The starting design is an antibody Fv that sits against a mostly helical face of the copper chaperone CopZ from Acidobacteriota. All structures and binding outcomes here are computer predictions, not measurements.

Target sequence: MPLKSLEIVGMSCGHCVKAVTMALQDLPGVDVKDVKVGQALIDADDHVVTTAELTAAIEEAGFTLASVRAA

Starting design: VH: QVQLVQSGAEVKKPGSSVKVSCKASGGTFSDRTIHWVRQAPGQGLEWIGRIYPLSGIANYNQKFKGRATITADKSTSTAYMELSSLRSEDTAVYYCARYPSSQTGGFAYWGQGTLVTVSS VL: QIQLTQSPSSLSASVGDRVTITCSASSSVDFLYWYQQKPGKAPKAWIYYGDSLVSGVPSRFSGSGSGTDYTLTISSLQPEDFATYYCQQSSRRLSTFGGGTKVEIK

Here is the predicted structure of the unmutated complex.
């Protein structure tokens, strides 16, 4: 699975990290490696999970997905 | 505003199968997981599995792998849990449950429960 | 799969007592929740993320812990607190519940 770095705008607290982690963990094809304020590092199976689903998960957690980059 | 309405009680013989439905209303269906939990009379809560309706991918408690099948129909906003090869110890109330938006809290939304009785 | 062991399985206590319930995981958990359940009713979410009260939960309840060891504490037990309490963990699209702790009036 390709490793990806997600840039996330609007995070400001420790519960934000937990909310993002849980939202991403719920997605099939995503293995969360690390979450910090402003960034998530994940393994993502591109045949299972789409960028649109990643965006929706981050928005559901209350934040904005600014970018997805190969790590 | 999320409401989860389950199918009615069922009486089943050992060796048969049961399929319980859970219709969701209020909020979005496809991009949020629905979980199944059961409770035998006088016993604790037991997580069966979950489904992410958009992809149709389900994950199961190892105990139920091979007997439980969880599916979703996005067009009717309904999830299903089927349990095969029923035994008397499968007598329980079966619940569907969901997390709230923003991931603040545990299972905040529960169906009313479906009693499945397995007897000969 | 991560197993959760609750202690004690049951306890008897009087109104006003301080009550502590433990939940021990077989390996470190990401998300730990507590539920209150009364007979004949679906469980109610009570504490999330190990230490945060669900809206409407009285302040006499608190949660603490991290990694493998978590506690739920009731500082001064009230008549409406007699119930069964369950812990639940969520990790990598899987979940488990603890066996429950029944709190009874003495």
């Amino acid at each position: 699975m390709p490793l990806k770095s997600l840039e996330i705008v609007g995070m400001s607290c420790g519960h934000c990290v937990k909310a993002v982690t849980m939202a991403l963990q719920d997605l099939p094809g995503v293995d969360v490696k690390d979450v910090k304020v402003g960034q998530a590092l994940i393994d993502a199976d591109d045949h299972v999970v789409t960028t649109a689903e990643l965006t929706a998960a981050i928005e559901e957690a209350g934040f904005t997905l600014a970018s997805v980059r190969a790590a | 505003q999320v409401q989860l309405v389950q199918s009615g009680a069922e009486v089943k013989k050992p060796g048969s199968s049961v399929k319980v439905s859970c219709k969701a209303s209020g909020g979005t269906f496809s991009d949020r997981t629905i979980h199944w939990v059961r409770q035998a009379p006088g016993q604790g809560l037991e997580w069966i599995g979950r489904i992410y309706p958009l992809s149709g991918i389900a994950n199961y408690n190892q105990k139920f792998k091979g007997r439980a099948t969880i599916t979703a129909d996005k067009s009717t906003s309904t999830a299903y849990m089927e349990l095969s090869s029923l035994r008397s110890e499968d007598t329980a109330v079966y619940y569907c449950a969901r997390y709230p938006s923003s991931q603040t809290g545990g299972f905040a939304y529960w169906g009313q429960g479906t009693l499945v009785t397995v007897s000969s | 799969q991560i197993q959760l062991t609750q202690s004690p399985s049951s306890l008897s206590a009087s109104v006003g007592d301080r009550v502590t319930i433990t939940c021990s995981a077989s390996s470190s958990v990401d998300f730990l929740y507590w539920y209150q359940q009364k007979p004949g009713k679906a469980p109610k979410a009570w504490i999330y993320y190990g230490d945060s009260l669900v809206s409407g939960v009285p302040s006499r309840f608190s949660g603490s812990g991290s990694g493998t060891d978590y506690t739920l504490t009731i500082s001064s037990l009230q008549p409406e607190d007699f119930a069964t309490y369950y812990c639940q963990q969520s990790s990598r699209r899987l979940s488990t519940f603890g066996g429950g702790t029944k709190v009874e009036i003495k």

Residues are numbered sequentially along each chain, not by an antibody scheme, and binder residues are labelled heavy or light.

The target's Met22 lies among heavy Tyr99, heavy Gln103, light Phe31 and light Tyr33. On one side, light Tyr49 rests against the target's His15 and Lys18. On the other, heavy Tyr52 covers the target's Leu27 and Pro28. Heavy Arg32 and Arg50 form salt bridges with the target's Glu60 and Asp26, respectively. Each mutant is compared with its parent, the best design up to that point.

## Heavy Y99L

For binding to the target, heavy Y99L is predicted to be highly detrimental. In the parent, this CDR-H3 tyrosine lies against the target's Met22. With leucine, the binder can no longer be placed reliably on the target. Aromatic rings pair well with methionine's polarizable sulfur, and a shorter, branched side chain may be a poor substitute.

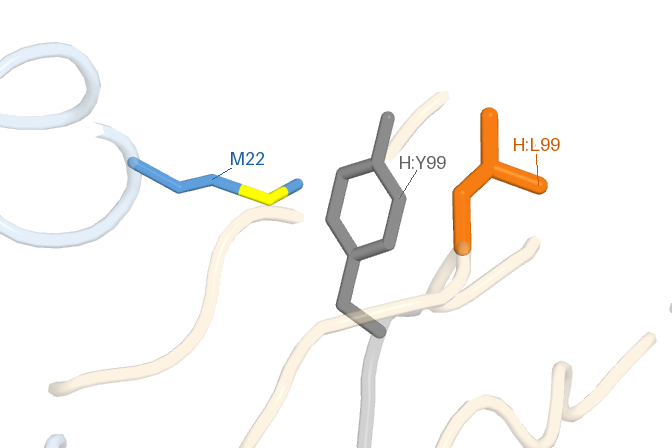
Heavy Y99L laid onto the parent's pose, with the old side chain in gray, the new one in orange and the target's Met22 in blue. In every panel, a dashed line is a polar contact in that particular model; the text goes by what most predictions agree on, which may be fewer bonds.

## Light D30Y and Y49S

The predicted outcome of light D30Y with light Y49S is a large loss of binding. Light Asp30 in CDR-L1 only grazes the target's Gln25, while light Tyr49 in CDR-L2 covers its His15 and Lys18. The mutant has no dependable pose. Losing that ring seems the likelier cause, but the two mutations are not separated.

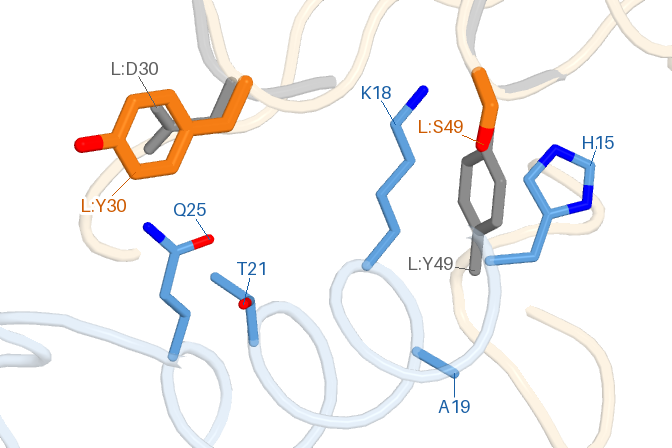
Light D30Y and Y49S laid onto the parent's pose, near the target's His15, Lys18 and Gln25.

## Heavy S55R

If you make heavy S55R, predicted binding goes up. The CDR-H2 serine hardly reaches the target's Pro28. Arginine forms a salt bridge with the target's Glu53 and a hydrogen bond to the backbone of its Val48, and heavy Tyr52 gains a hydrogen bond to the same glutamate. A long, positive side chain seems to suit this acidic spot. This mutant becomes the parent.

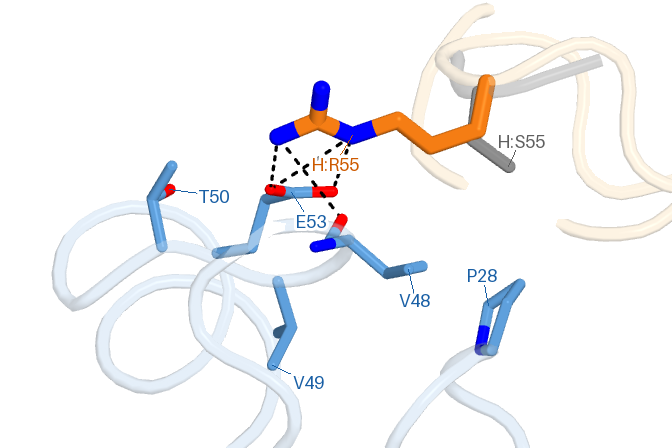
Heavy S55R with the target's Pro28, Val48 and Glu53.

## Light Y49F

With light Y49F, the binder is predicted to hold the target about as tightly. Tyrosine touches the target's His15 and Lys18, and phenylalanine touches its Lys18 and Ala19. The two side chains differ only by a hydroxyl, which apparently adds little here. The parent keeps its tyrosine.

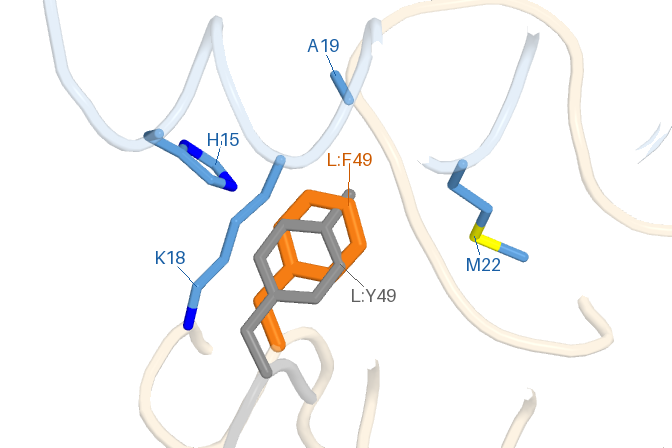
Light Y49F with the target's His15, Lys18, Ala19 and Met22.

## Heavy R55L

For predicted binding, heavy R55L is strongly detrimental. Leucine can make neither the salt bridge to the target's Glu53 nor the hydrogen bond to its Val48, and no reliable pose emerges. The starting design docks with serine here, so there may be an added cost to putting a greasy side chain beside a charged group.

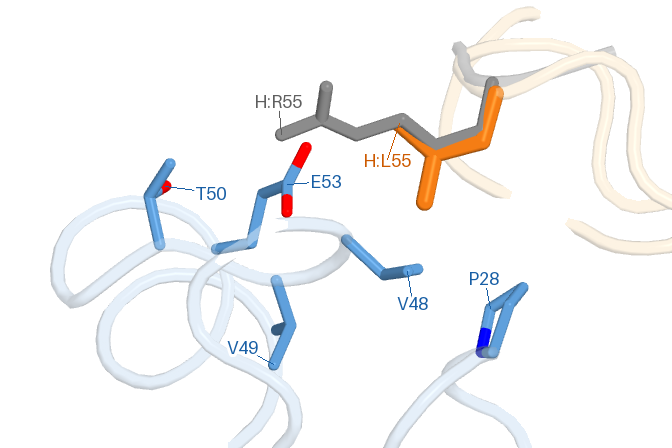
Heavy R55L with the target's Pro28, Val48 and Glu53.

## Heavy S102G and light S90H

The computed outcome of heavy S102G with light S90H is a gain in binding. Both serines make only glancing contacts. In CDR-H3, heavy Gly102 now forms a backbone-to-backbone hydrogen bond with the target's Glu60, perhaps because glycine lets the loop come closer. In CDR-L3, light His90 reaches the target's Met22 and hydrogen bonds to its Asp26. Either mutation could account for the gain, and both are carried forward.

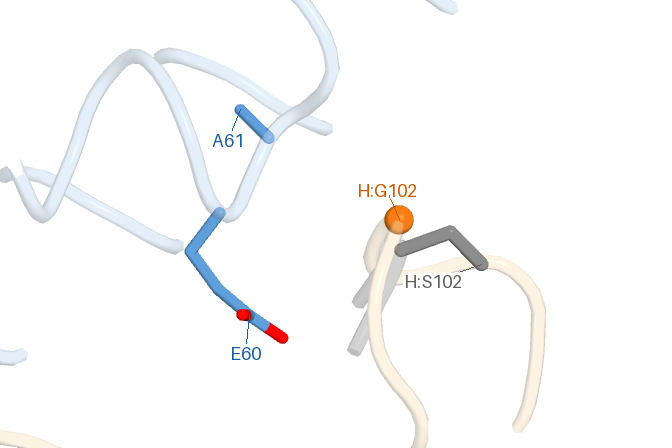
Heavy S102G with the target's Glu60 and Ala61.

## Heavy Y52I

If you make heavy Y52I, modelled binding goes down. The CDR-H2 tyrosine spans the target's Leu27, Pro28 and Glu53 and hydrogen bonds to the glutamate. Isoleucine, with less reach and no hydroxyl, just brushes the target's Asp26 and Leu27. The disturbance seems to spread: heavy Arg32 and Ser101 lose their polar links to the target's Glu60, and heavy Gln103 comes off its Ala19.

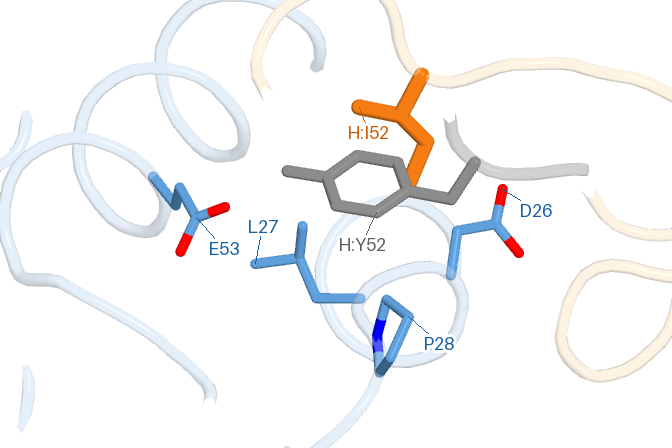
Heavy Y52I with the target's Asp26, Leu27, Pro28 and Glu53.

## Heavy G102L

With heavy G102L, the binder is expected to bind much less tightly. The backbone hydrogen bond to the target's Glu60 gives way to a faint contact. Next door, heavy Ser101 loses its own bond to that glutamate, and heavy Gln103 leaves the target's Ala19. This turn of CDR-H3 probably has too little room for a bulky side chain.

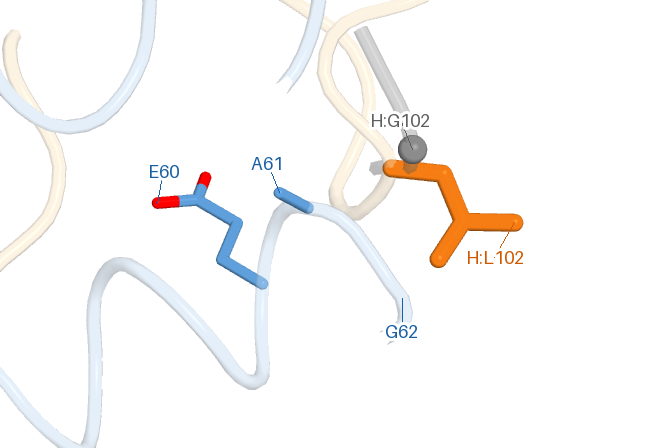
Heavy G102L with the target's Glu60, Ala61 and Gly62.

## Heavy Q103G

For binding to the target, heavy Q103G is computed to be very detrimental. In the parent, this CDR-H3 glutamine rests on the target's Ala19, whereas glycine makes no consistent contact. Removing the side chain likely leaves a gap against the helix, and a second glycine in a row may also loosen the loop.

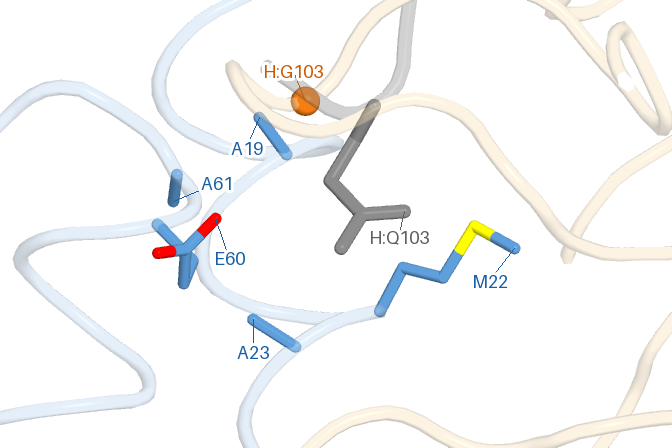
Heavy Q103G with the target's Ala19, Met22, Ala23, Glu60 and Ala61.

## Heavy Y99T and light Y49N

The modelled outcome of heavy Y99T with light Y49N is a steep loss of binding. Small polar residues replace two rings, one on the target's Met22 and the other on its His15 and Lys18. The mutant's placement is too uncertain to read new contacts from it. Lost aromatic packing is a plausible cause, though each mutation's share is unknown.

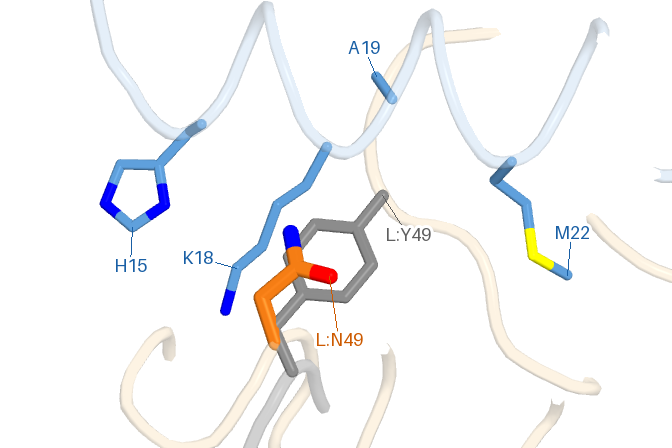
Light Y49N with the target's His15, Lys18, Ala19 and Met22.

## Light R93G

If you make light R93G, predicted binding goes up. This CDR-L3 arginine hydrogen bonds to the target's backbone at Gln25, Leu27 and Val30, whereas glycine uses its own backbone to bond to the target's Asp26. Elsewhere, heavy Arg32 and Arg50 lose their salt bridges, and heavy Ser101 its hydrogen bond to the target's Glu60.

The contacts alone do not explain the gain. One possibility is that a backbone bond costs less than pinning down a long, flexible arginine. This mutant is the new parent.

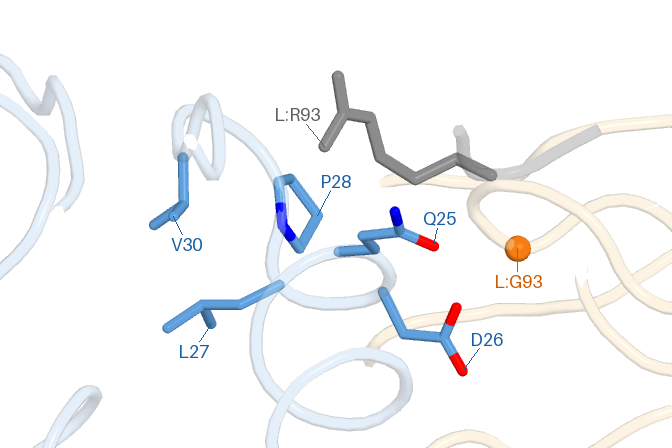
Light R93G with the target's Gln25, Asp26, Leu27 and Val30.

## Heavy Y52H, light F31Q and light Y48Q

With heavy Y52H, light F31Q and light Y48Q, the binder is predicted to bind far less tightly. In the parent, heavy Tyr52 covers the target's Leu27, Pro28 and Glu53, and light Phe31 in CDR-L1 covers its Lys18, Thr21 and Met22. Light Tyr48, in the framework, only skims the target's His15. The mutant finds no convincing pose. The two well-packed rings are the natural suspects, but no single mutation can be blamed.

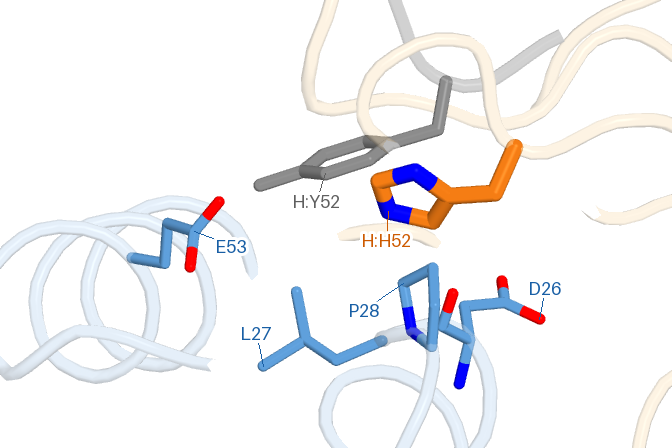
Heavy Y52H with the target's Asp26, Leu27, Pro28 and Glu53.

## Heavy T33D

For predicted binding, heavy T33D is roughly neutral. This CDR-H1 threonine has no stable target contact in the parent, and aspartate puts a negative charge near the target's Asp26. Meanwhile, heavy Arg32 regains its salt bridge to the target's Glu60, and light Arg92 settles against its Gln25. These gains may offset the repulsion. The mutation is not kept.

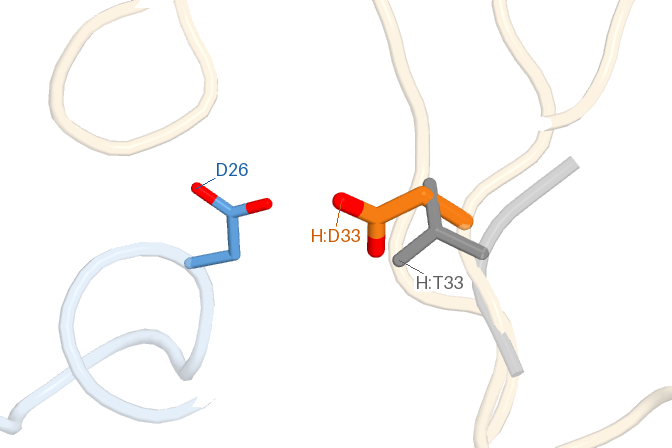
Heavy T33D with the target's Asp26.

## Heavy R32F and light F31A

The expected outcome of heavy R32F with light F31A is a loss of binding. In CDR-H1, heavy Arg32 lies along the target's Glu60, which phenylalanine scarcely reaches. Light Ala31 keeps the target's Met22 but gives up its Lys18 and Thr21.

Heavy Tyr99 and Gln103 also come off that methionine, and the target's Glu60 gains a salt bridge with heavy Arg98 but sits close to negative heavy Asp31. Thinner packing around the methionine may explain the loss, though neither mutation is tested alone.

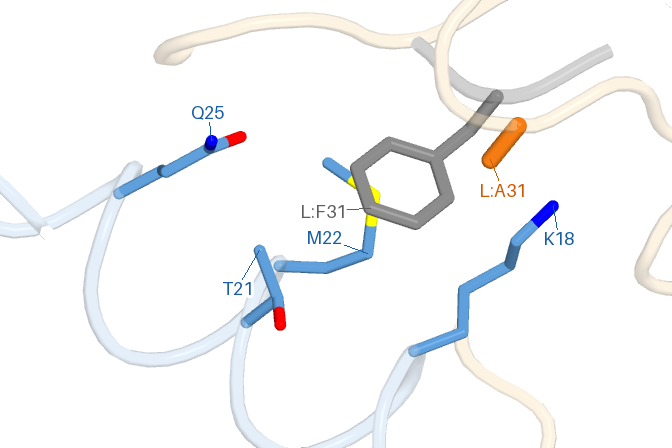
Light F31A with the target's Lys18, Thr21, Met22 and Gln25.

## Light Y49R

If you make light Y49R, computed binding drops sharply. Arginine keeps contact with the target's Lys18 but loses its His15, and a restored salt bridge from heavy Arg32 to the target's Glu60 does not compensate. A ring can lie along lysine's hydrocarbon stem, while arginine probably packs less well and brings two positive charges together.

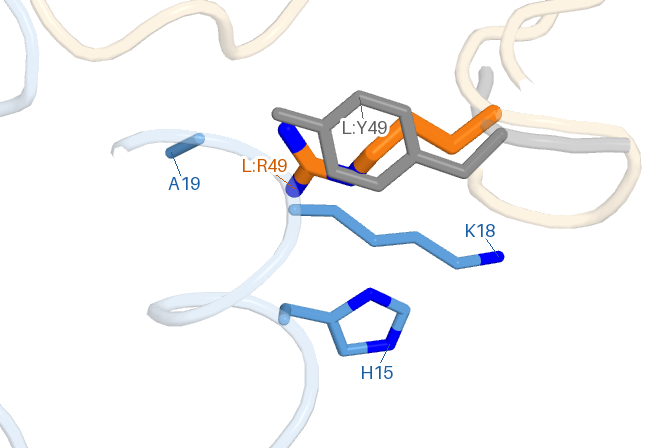
Light Y49R with the target's His15, Lys18 and Ala19.

## Light Y49F on the current parent

With light Y49F, the binder is again predicted to bind about as tightly as its parent. This time phenylalanine keeps both of tyrosine's partners, the target's His15 and Lys18, and adds its Ala19. A similar result in two backgrounds suggests that the ring is what matters. Tyrosine stays.

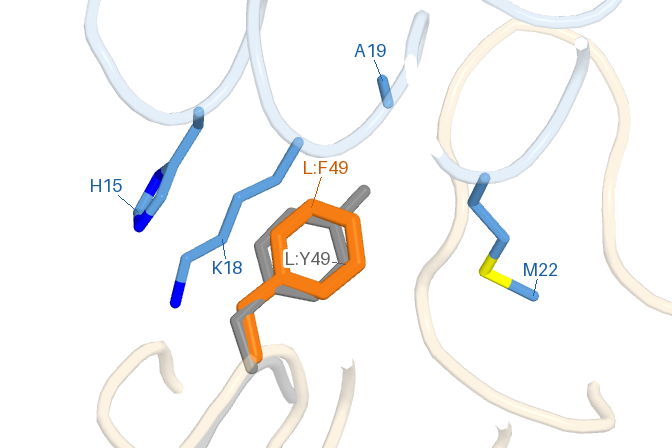
Light Y49F with the target's His15, Lys18, Ala19 and Met22.

## Heavy D31T, S101A and Q103L

For binding to the target, the combination of heavy D31T, S101A and Q103L is predicted to be beneficial. Heavy Thr31 in CDR-H1 touches the target's Ala56 as aspartate does, and heavy Ala101, like serine, makes little contact with its Glu60. Heavy Gln103 rests only on the target's Met22 in this parent, but leucine fits among its Ala19, Met22, Ala23, Glu60 and Ala61. Heavy Arg50 also regains packing against the target's Asp26.

Filling a largely nonpolar patch is an appealing explanation, but removing a negative charge near an acidic helix could help too. The gain belongs to the three mutations together, and all are kept.

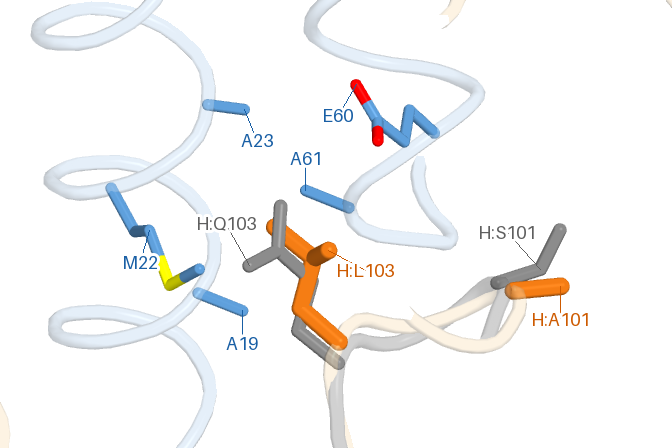
Heavy Q103L and S101A with the target's Ala19, Met22, Ala23, Glu60 and Ala61.

## What CopZ wants from a binder

The best design overall carries heavy D31T, S55R, S101A, S102G and Q103L, plus light S90H and R93G. Its predicted binding is far better than the starting design's.

Final design: VH: QVQLVQSGAEVKKPGSSVKVSCKASGGTFSTRTIHWVRQAPGQGLEWIGRIYPLRGIANYNQKFKGRATITADKSTSTAYMELSSLRSEDTAVYYCARYPAGLTGGFAYWGQGTLVTVSS VL: QIQLTQSPSSLSASVGDRVTITCSASSSVDFLYWYQQKPGKAPKAWIYYGDSLVSGVPSRFSGSGSGTDYTLTISSLQPEDFATYYCQQHSRGLSTFGGGTKVEIK

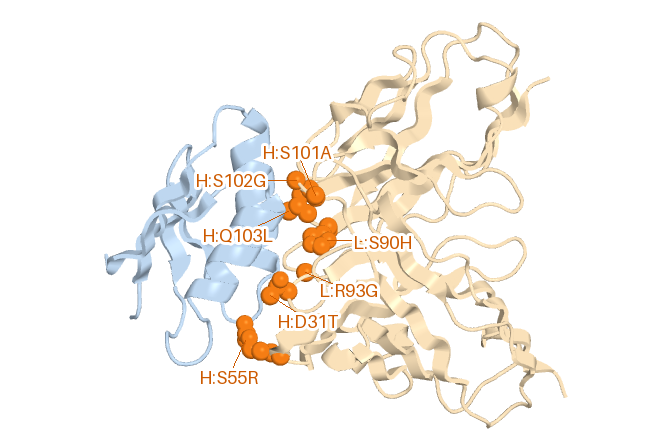
The whole final complex, with the target in pale blue, the binder in pale orange and side chains that differ from the start as orange spheres.

The predictions favor aromatic and nonpolar cover around the target's Met22, supplied by heavy Tyr99, heavy Leu103 and light Phe31. They also favor a ring at light position 49, either tyrosine or phenylalanine, against the target's His15 and Lys18. Near the target's Pro28 and Glu53, the preferred pair is heavy Tyr52 and Arg55, which combines packing, hydrogen bonding and opposite charge.

Where the binder's backbone meets the target, glycine does well: heavy Gly102 bonds to the target's Glu60, and light Gly93 to its Asp26. Light His90 and heavy Arg50 add further hydrogen bonds to that aspartate.

The predictions argue against trading the packed rings for smaller or polar side chains, placing arginine at light position 49, placing leucine at heavy position 55 or 102, and stripping the side chain from heavy position 103. An extra salt bridge does not guarantee better predicted binding, and on this surface it seems a poor trade for close packing.